A nanobody against a GFA family protein: a study in interface side chains

The target is a GFA family protein from an unclassified Defluviimonas bacterium, and the chain shown may be one domain of it. The family takes its name from the glutathione-dependent formaldehyde-activating enzyme.

Target sequence: MRYEAEVFLHNGYICPCTICQRSTGQPAEITVLIRAGTLRYLKDEPKYYVSSADGKRGFCGTCRSRIVWQALRPDDDWLTNLTVGTLDRPGEVRVTRHIYADTQLP

The binder is a nanobody, a single antibody domain that reaches its target mainly through three loops, CDR1, CDR2 and CDR3. Residues are numbered sequentially along each chain, not by an antibody scheme.

Starting binder sequence: EVQLVESGGGLVQPGGSLRLSCAASGRTSSIDGMAWFRQAPGQEREFVAGIAIIVGKILYADSVRGRFTNSRDNSKNTLYLQMNSLRAEDTAVYYCAALAPLYYKSLRNRDDYNYWGQGTLVTVSS

Structure prediction before any mutation:
Amino acid sequence: MRYEAEVFLHNGYICPCTICQRSTGQPAEITVLIRAGTLRYLKDEPKYYVSSADGKRGFCGTCRSRIVWQALRPDDDWLTNLTVGTLDRPGEVRVTRHIYADTQLP
Amino acid sequence: EVQLVESGGGLVQPGGSLRLSCAASGRTSSIDGMAWFRQAPGQEREFVAGIAIIVGKILYADSVRGRFTNSRDNSKNTLYLQMNSLRAEDTAVYYCAALAPLYYKSLRNRDDYNYWGQGTLVTVSS
């Protein structure tokens, strides 16, 4: 799986919701907002599943890494986040958004 | 905490114009979306226009597209709604709302909004 996108490096998110916990097997999922329309898959495309009423999650069919979250409604197609661990330089992302904190682990 | 204060409502004749303002204060760096909703008597609060602040995406309800313009002054944390070609059906209390953060949420869904203003009344009557 290879991809390219323009990311907003200061719009990193940490989400400890139960869907994010289960989909990653970790205490939280860390993602980054991308500029709409700039995501291109260069080799394979992710496999998707509808993970909630509002969104679908994509994963690599080969290695099973979670790659992307994308809003389902066409009007919200601009709202797309990539998992930080699958970026070439994940350390450049600044996490500035902490969402759904009510389910975070101690 | 974010506070939202609407202004600019009033009485206007059909075909007229009004400009609404919504000033945001407090922890405004935490908001990722802002929107206008409206509620006519006996009706549910409905989406009018919204903006995703970081990406700059603007959405409109179909009933106002082409007549209303949503815009934001980032330096003043103020959302504007320019309402032109007003009709009697536009009569409502207009509410400003703010979303923080946008991830897993929709600009159109009133139930996703964290912060609300008290509203400003717009009356379109001859």

The site on the target is a mixed surface. Its greasy part includes F8, Y13, L33, W69, W78, L79 and I99. Around and between these lie charged groups: the acids E29, D54, D75 and D76, and the bases R57, R73 and R97. A binder here has to cover the greasy patches while giving the charges suitable partners. All structures and effects described below come from computation; no experiment has tested them. For the starting binder, the model offers no placement on the target that can be trusted, so its contacts are unknown.

The first step combines three mutations, V55→P in CDR2 with Y103→I + Y104→G in CDR3. What the old residues touch cannot be said. Together the changes remove two aromatic rings and put a rigid proline in CDR2. The combination is predicted to weaken binding, and the parent sequence stays as it was. The variant has no dependable placement either, so the contacts do not explain the result, and the three effects cannot be separated.

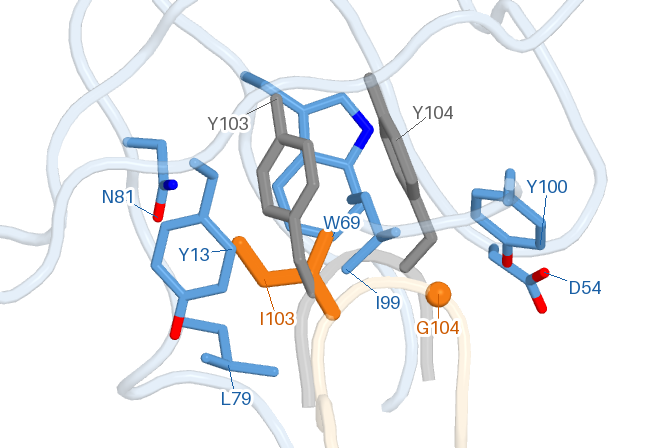
Binder mutations Y103→I and Y104→G, with the old side chains in gray, the new ones in orange, and target residues Y13, D54, W69, L79, N81, I99 and Y100 in blue. The close-ups each come from a single predicted structure, whose polar contacts are dashed; the description keeps to bonds found in a majority of the models.

The next step is a single mutation in CDR2, L59→F, which exchanges a branched aliphatic side chain for a larger, flat aromatic one. The contacts of L59 in the parent sequence are not known. The mutation is disfavored by the calculation and is not kept. With no reliable placement before or after, the cause remains open.

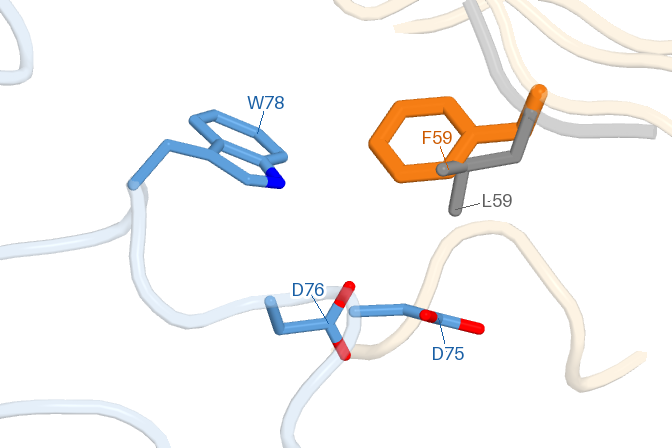
Binder mutation L59→F, with target residues D75, D76 and W78.

L107 lies in CDR3, and again its contacts in the parent sequence are undefined. The mutation L107→V shortens the side chain but keeps it greasy. Predicted binding is unchanged, and the parent sequence is retained. In the model, V107 makes only a faint contact with the target's W78, and so small a change in a greasy side chain may simply matter little.

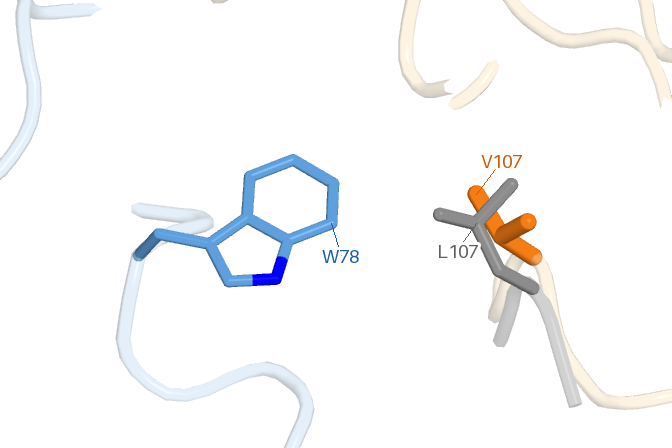
Binder mutation L107→V, with target residue W78.

At the same position, L107→R replaces the greasy side chain with a long, positively charged one. Here too the calculation finds no real difference, and the leucine stays. The model does show new polar contacts: R107 hydrogen-bonds to the backbone of D75 and forms a salt bridge with D76. Opposite charges make this pairing sensible, yet it brings no predicted gain. One possible reason is that an arginine gives up part of its contact with water to make such bonds.

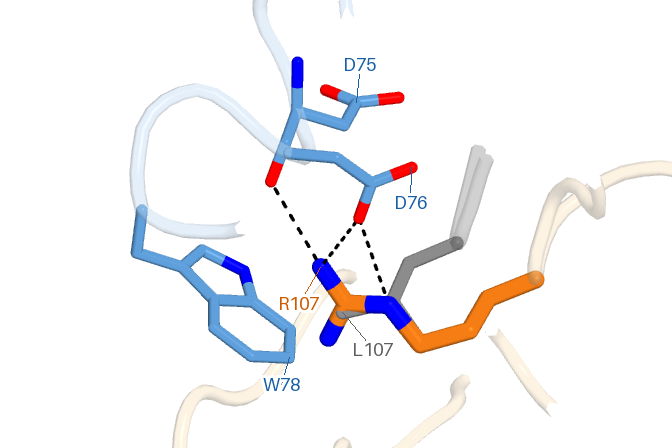
Binder mutation L107→R, with target residues D75, D76 and W78.

Y104, also in CDR3, is the site of the next mutation, Y104→W, which trades one aromatic side chain for a bulkier one. What the tyrosine touches is still undefined. The computed effect is neutral, and the parent sequence does not change. W104 has no trustworthy placement, so all that can be said is that the swap keeps an aromatic ring.

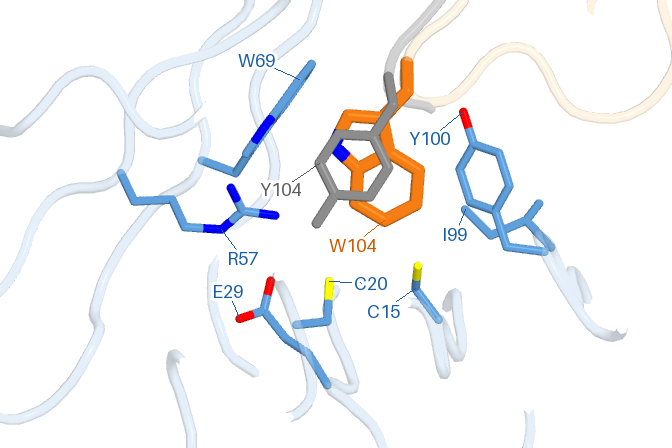
Binder mutation Y104→W, with target residues C15, C20, E29, R57, W69, I99 and Y100.

Three positions earlier in CDR3, P101→I replaces a rigid proline with a flexible, branched aliphatic residue. The contacts of P101 are unknown. This mutation is predicted to strengthen binding, and I101 becomes part of the parent sequence. The isoleucine lies against Y13, R97 and I99 of the target. Its greasy surface suits Y13 and I99, which probably contributes to the gain.

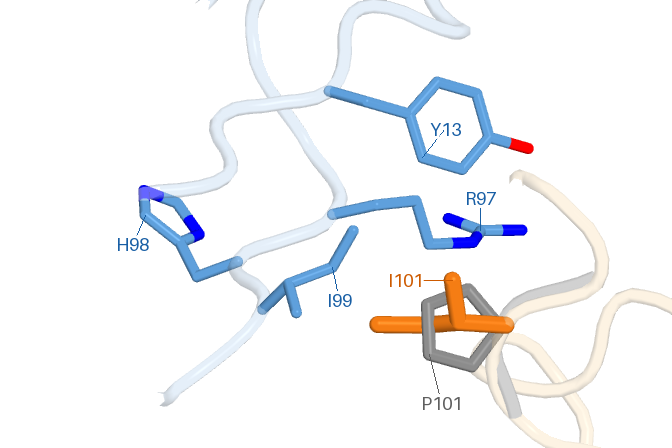
Binder mutation P101→I, with target residues Y13, R97, H98 and I99.

With I101 in place, the model gives contacts for the parent sequence. The next step joins V55→P in CDR2 to A100→L + Y104→G in CDR3. Before the change, V55 rests on L33, A100 just reaches R97, and Y104 packs against C20, W69 and I99. The combination is computed to be unfavorable and is dropped. P55 now sits against F8 and W78, L100 still has only its slight contact with R97, and G104 keeps no more than marginal contact with D54 and W69. Losing the tyrosine's broad packing may well hurt, but the three mutations are not tested apart.

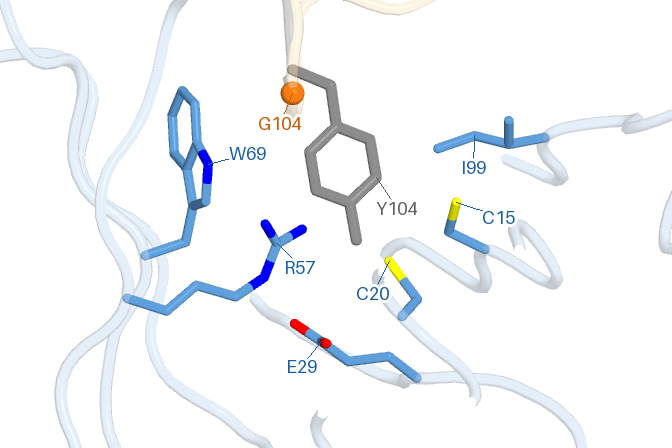
Binder mutation Y104→G, with target residues C15, C20, E29, R57, W69 and I99.

K105, next along CDR3, lies at the edge of the interface, with a slight contact to L79. The mutation K105→R keeps the positive charge and changes the shape of the group that carries it. Predicted binding is reduced, and the lysine remains. R105 has the same slight contact with L79, so the contacts give no explanation for the loss.

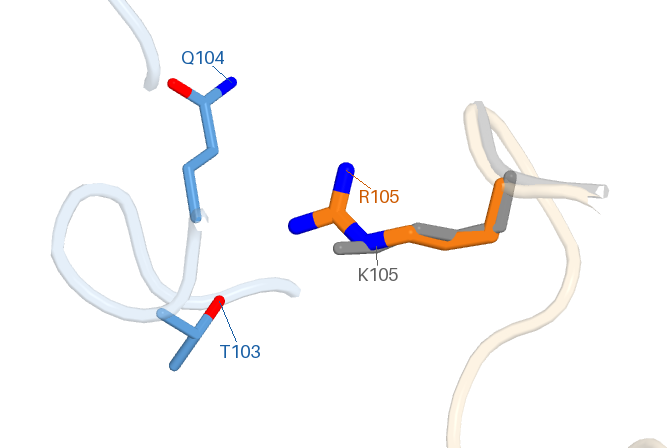
Binder mutation K105→R, with target residues T103 and Q104.

L102 in CDR3 packs against W78 and L79, a greasy side chain on a greasy patch. L102→Y substitutes a larger aromatic residue carrying a polar hydroxyl group. The mutation is predicted to weaken binding, so L102 is kept. The model no longer places the binder reliably. The likely reason is that the bigger, partly polar side chain suits this patch less well than leucine.

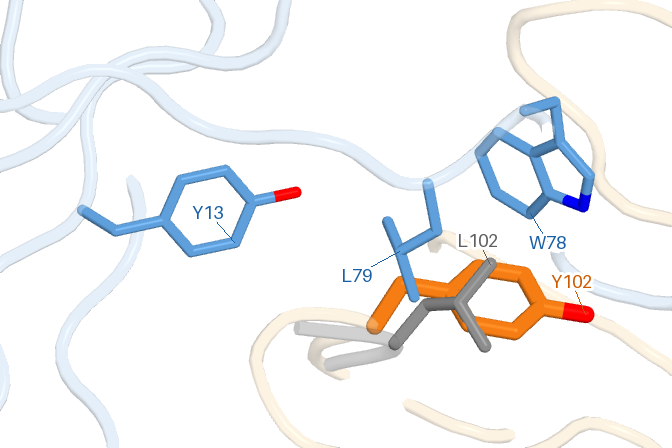
Binder mutation L102→Y, with target residues Y13, W78 and L79.

In CDR2, K57 lies along W78, where the carbon chain of a lysine can cover an aromatic ring. K57→F puts an aromatic ring in its place. The calculation strongly disfavors this, and the parent sequence is left alone. The dependable placement is lost as well. Although ring against ring sounds attractive, a bulky, stiff side chain may not be accommodated here.

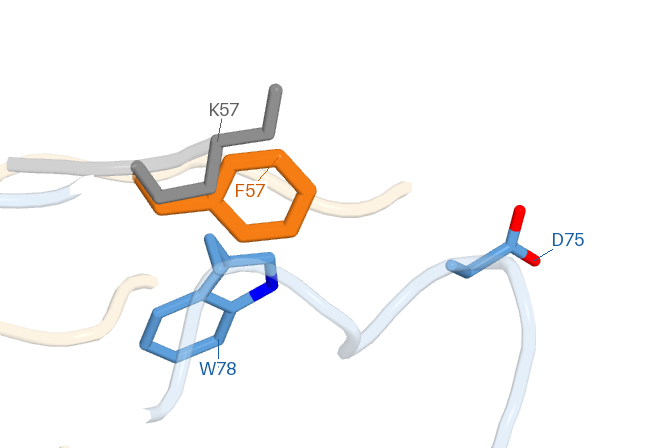
Binder mutation K57→F, with target residues D75 and W78.

Another combined step brings together S29→A in CDR1, L59→A in CDR2 and R108→Y in CDR3. S29 has a slight contact with R97, and L59 packs on W78. R108 forms a salt bridge with D76 while lying against R73, whose like charge is close by. Predicted binding is reduced, and none of the three is carried forward. The variant has no reliable placement. The set removes both greasy cover from W78 and a charge partner from D76, and either loss could contribute, but no single mutation can be blamed.

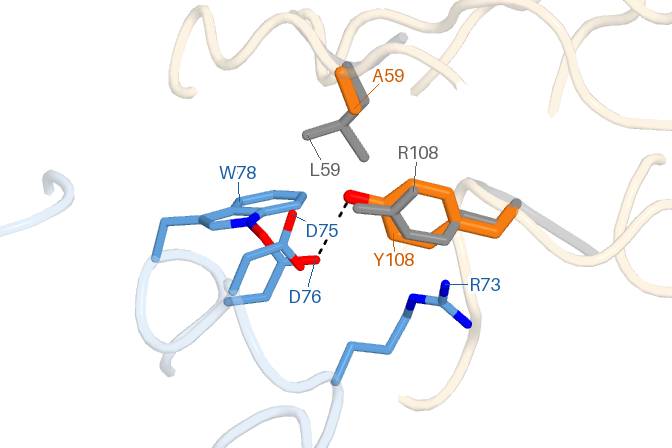
Binder mutations R108→Y and L59→A, with target residues R73, D75, D76 and W78.

Position 104 comes up again with Y104→Q, which replaces the aromatic ring with a smaller, polar amide. The tyrosine packs on C20, W69 and I99. The mutation is computed to be highly favorable, a large improvement, and Q104 joins I101 in the parent sequence. The glutamine still packs on W69 and now hydrogen-bonds to R57. Giving that charged arginine a polar partner is a plausible source of the gain, even though the contacts with C20 and I99 disappear.

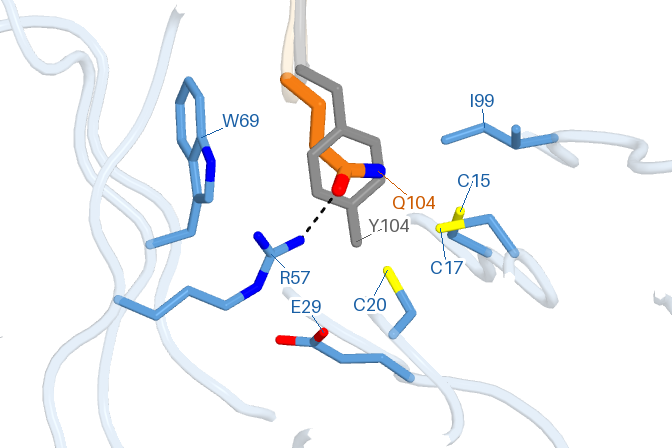
Binder mutation Y104→Q, with target residues C15, C17, C20, E29, R57, W69 and I99.

The following step changes two CDR2 residues and one in CDR3: I54→P + K57→P + Y103→F. I54 packs on F8, N11 and L33, and K57 on W78. Y103 is deeply engaged, packing on Y13, T31, W69, N81 and I99 and hydrogen-bonding to E29. The combination is predicted to weaken binding severely and is rejected. No trustworthy placement survives. Phenylalanine lacks the hydroxyl group that tyrosine offers E29, and two prolines may stiffen CDR2 unfavorably, but the step cannot tell these effects apart.

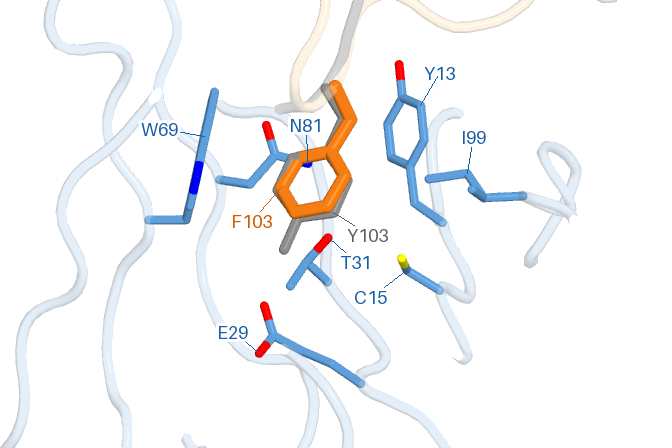
Binder mutation Y103→F, with target residues Y13, C15, E29, T31, W69, N81 and I99.

K57→A cuts the side chain at position 57 back to a single methyl group and removes its charge. As before, the lysine it replaces packs on W78. This time predicted binding is unchanged, and the lysine stays in the parent sequence. A57 still packs on W78, which suggests that neither the charge nor the length of the lysine is essential.

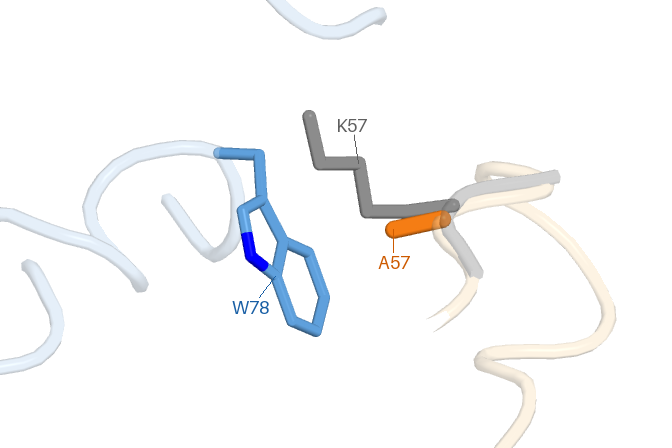
Binder mutation K57→A, with target residue W78.

K105→R is now examined again, in the parent sequence that carries Q104. Here K105 grazes D54, W69 and L79. The calculation sees no meaningful effect, and the lysine is retained. R105 keeps those slight contacts and adds another to I99. The two side chains have the same charge, which fits a neutral result, though not the loss computed for this mutation in the earlier parent sequence.

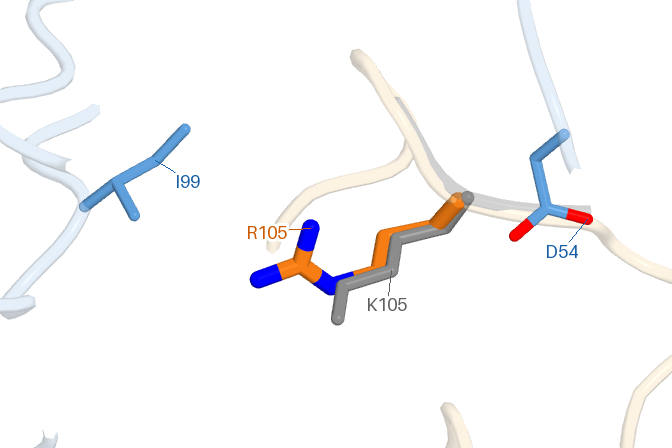
Binder mutation K105→R, with target residues D54 and I99.

I54→T exchanges a greasy CDR2 side chain for a smaller one with a hydroxyl group. I54 packs on F8, N11 and L33. The mutation leaves predicted binding about where it was and is not adopted. T54 packs on the same three residues and adds a hydrogen bond to N11. The new bond may roughly offset the loss of greasy surface.

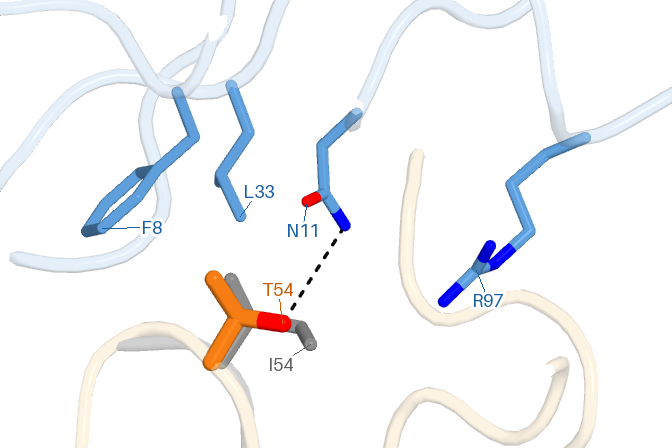
Binder mutation I54→T, with target residues F8, N11, L33 and R97.

The same mutation then appears in company: S30→R in CDR1 with I54→T + L59→I in CDR2. S30 has a slight contact with R97, I54 packs on F8, N11 and L33, and L59 packs on W78. This combination is favored by the calculation, and all three mutations enter the parent sequence. R30 hydrogen-bonds to the backbone of T96 and packs on T96 and R97, despite the like charge of R97 nearby. T54 packs as I54 did, here without the bond to N11, and I59 stays on W78. R30 adds the most new contact, so it may contribute much of the gain, but it is never tested alone.

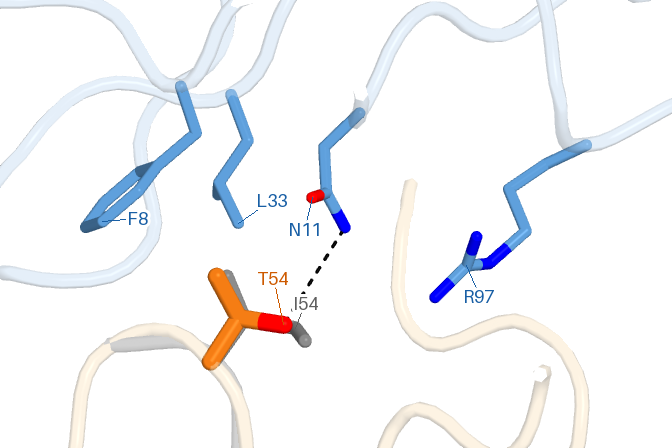
Binder mutation I54→T, with target residues F8, N11, L33 and R97.

This last parent sequence is the best overall, predicted to bind far better than the starting binder. It differs from it by S30→R, I54→T, L59→I, P101→I and Y104→Q, and its modelled placement is now a confident one.

Final binder sequence: EVQLVESGGGLVQPGGSLRLSCAASGRTSRIDGMAWFRQAPGQEREFVAGIAITVGKIIYADSVRGRFTNSRDNSKNTLYLQMNSLRAEDTAVYYCAALAILYQKSLRNRDDYNYWGQGTLVTVSS

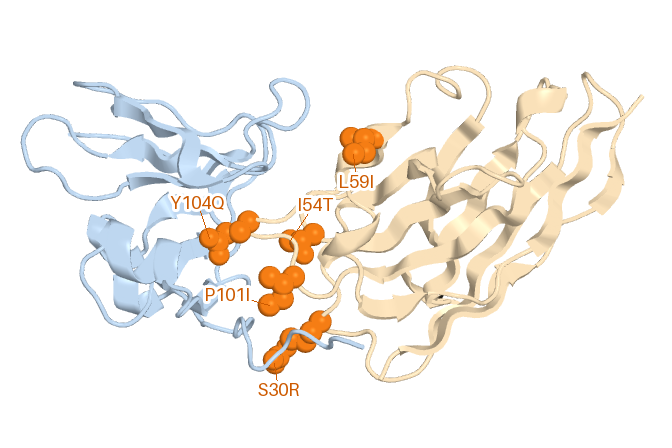
The whole complex, with the target in pale blue, the final binder in pale orange, and the side chains that differ from the starting binder as orange spheres.

What the predictions favor against this target is a greasy core with well-placed polar partners. CDR3 carries much of the interface. Position 101 favors an aliphatic side chain against Y13 and I99, and 102 favors leucine over tyrosine on W78 and L79. Y103 fills a pocket of contacts and reaches E29; both combinations that alter it fare worse, though neither isolates it. Position 104 favors glutamine, which serves both R57 and W69; tryptophan brings no gain over tyrosine, and glycine appears only in losing combinations. R108 pairs with D76, and its removal is unfavorable only as part of a set. Position 107 is tolerant, at least in the starting binder.

CDR2 covers W78 and the patch around F8 and L33. At 57, a slim side chain such as lysine or alanine is preferred to phenylalanine. At 59, leucine or isoleucine looks suitable, while phenylalanine is unfavorable. Position 54 accepts isoleucine or threonine. In CDR1, D32 forms a salt bridge with R97 and a hydrogen bond to Y13, though it is never varied, and an arginine at 30 is promising but unproven alone. The predictions advise against bulky aromatic residues at 57 and 59, and urge caution with prolines in CDR2, which occur only in combinations that lose.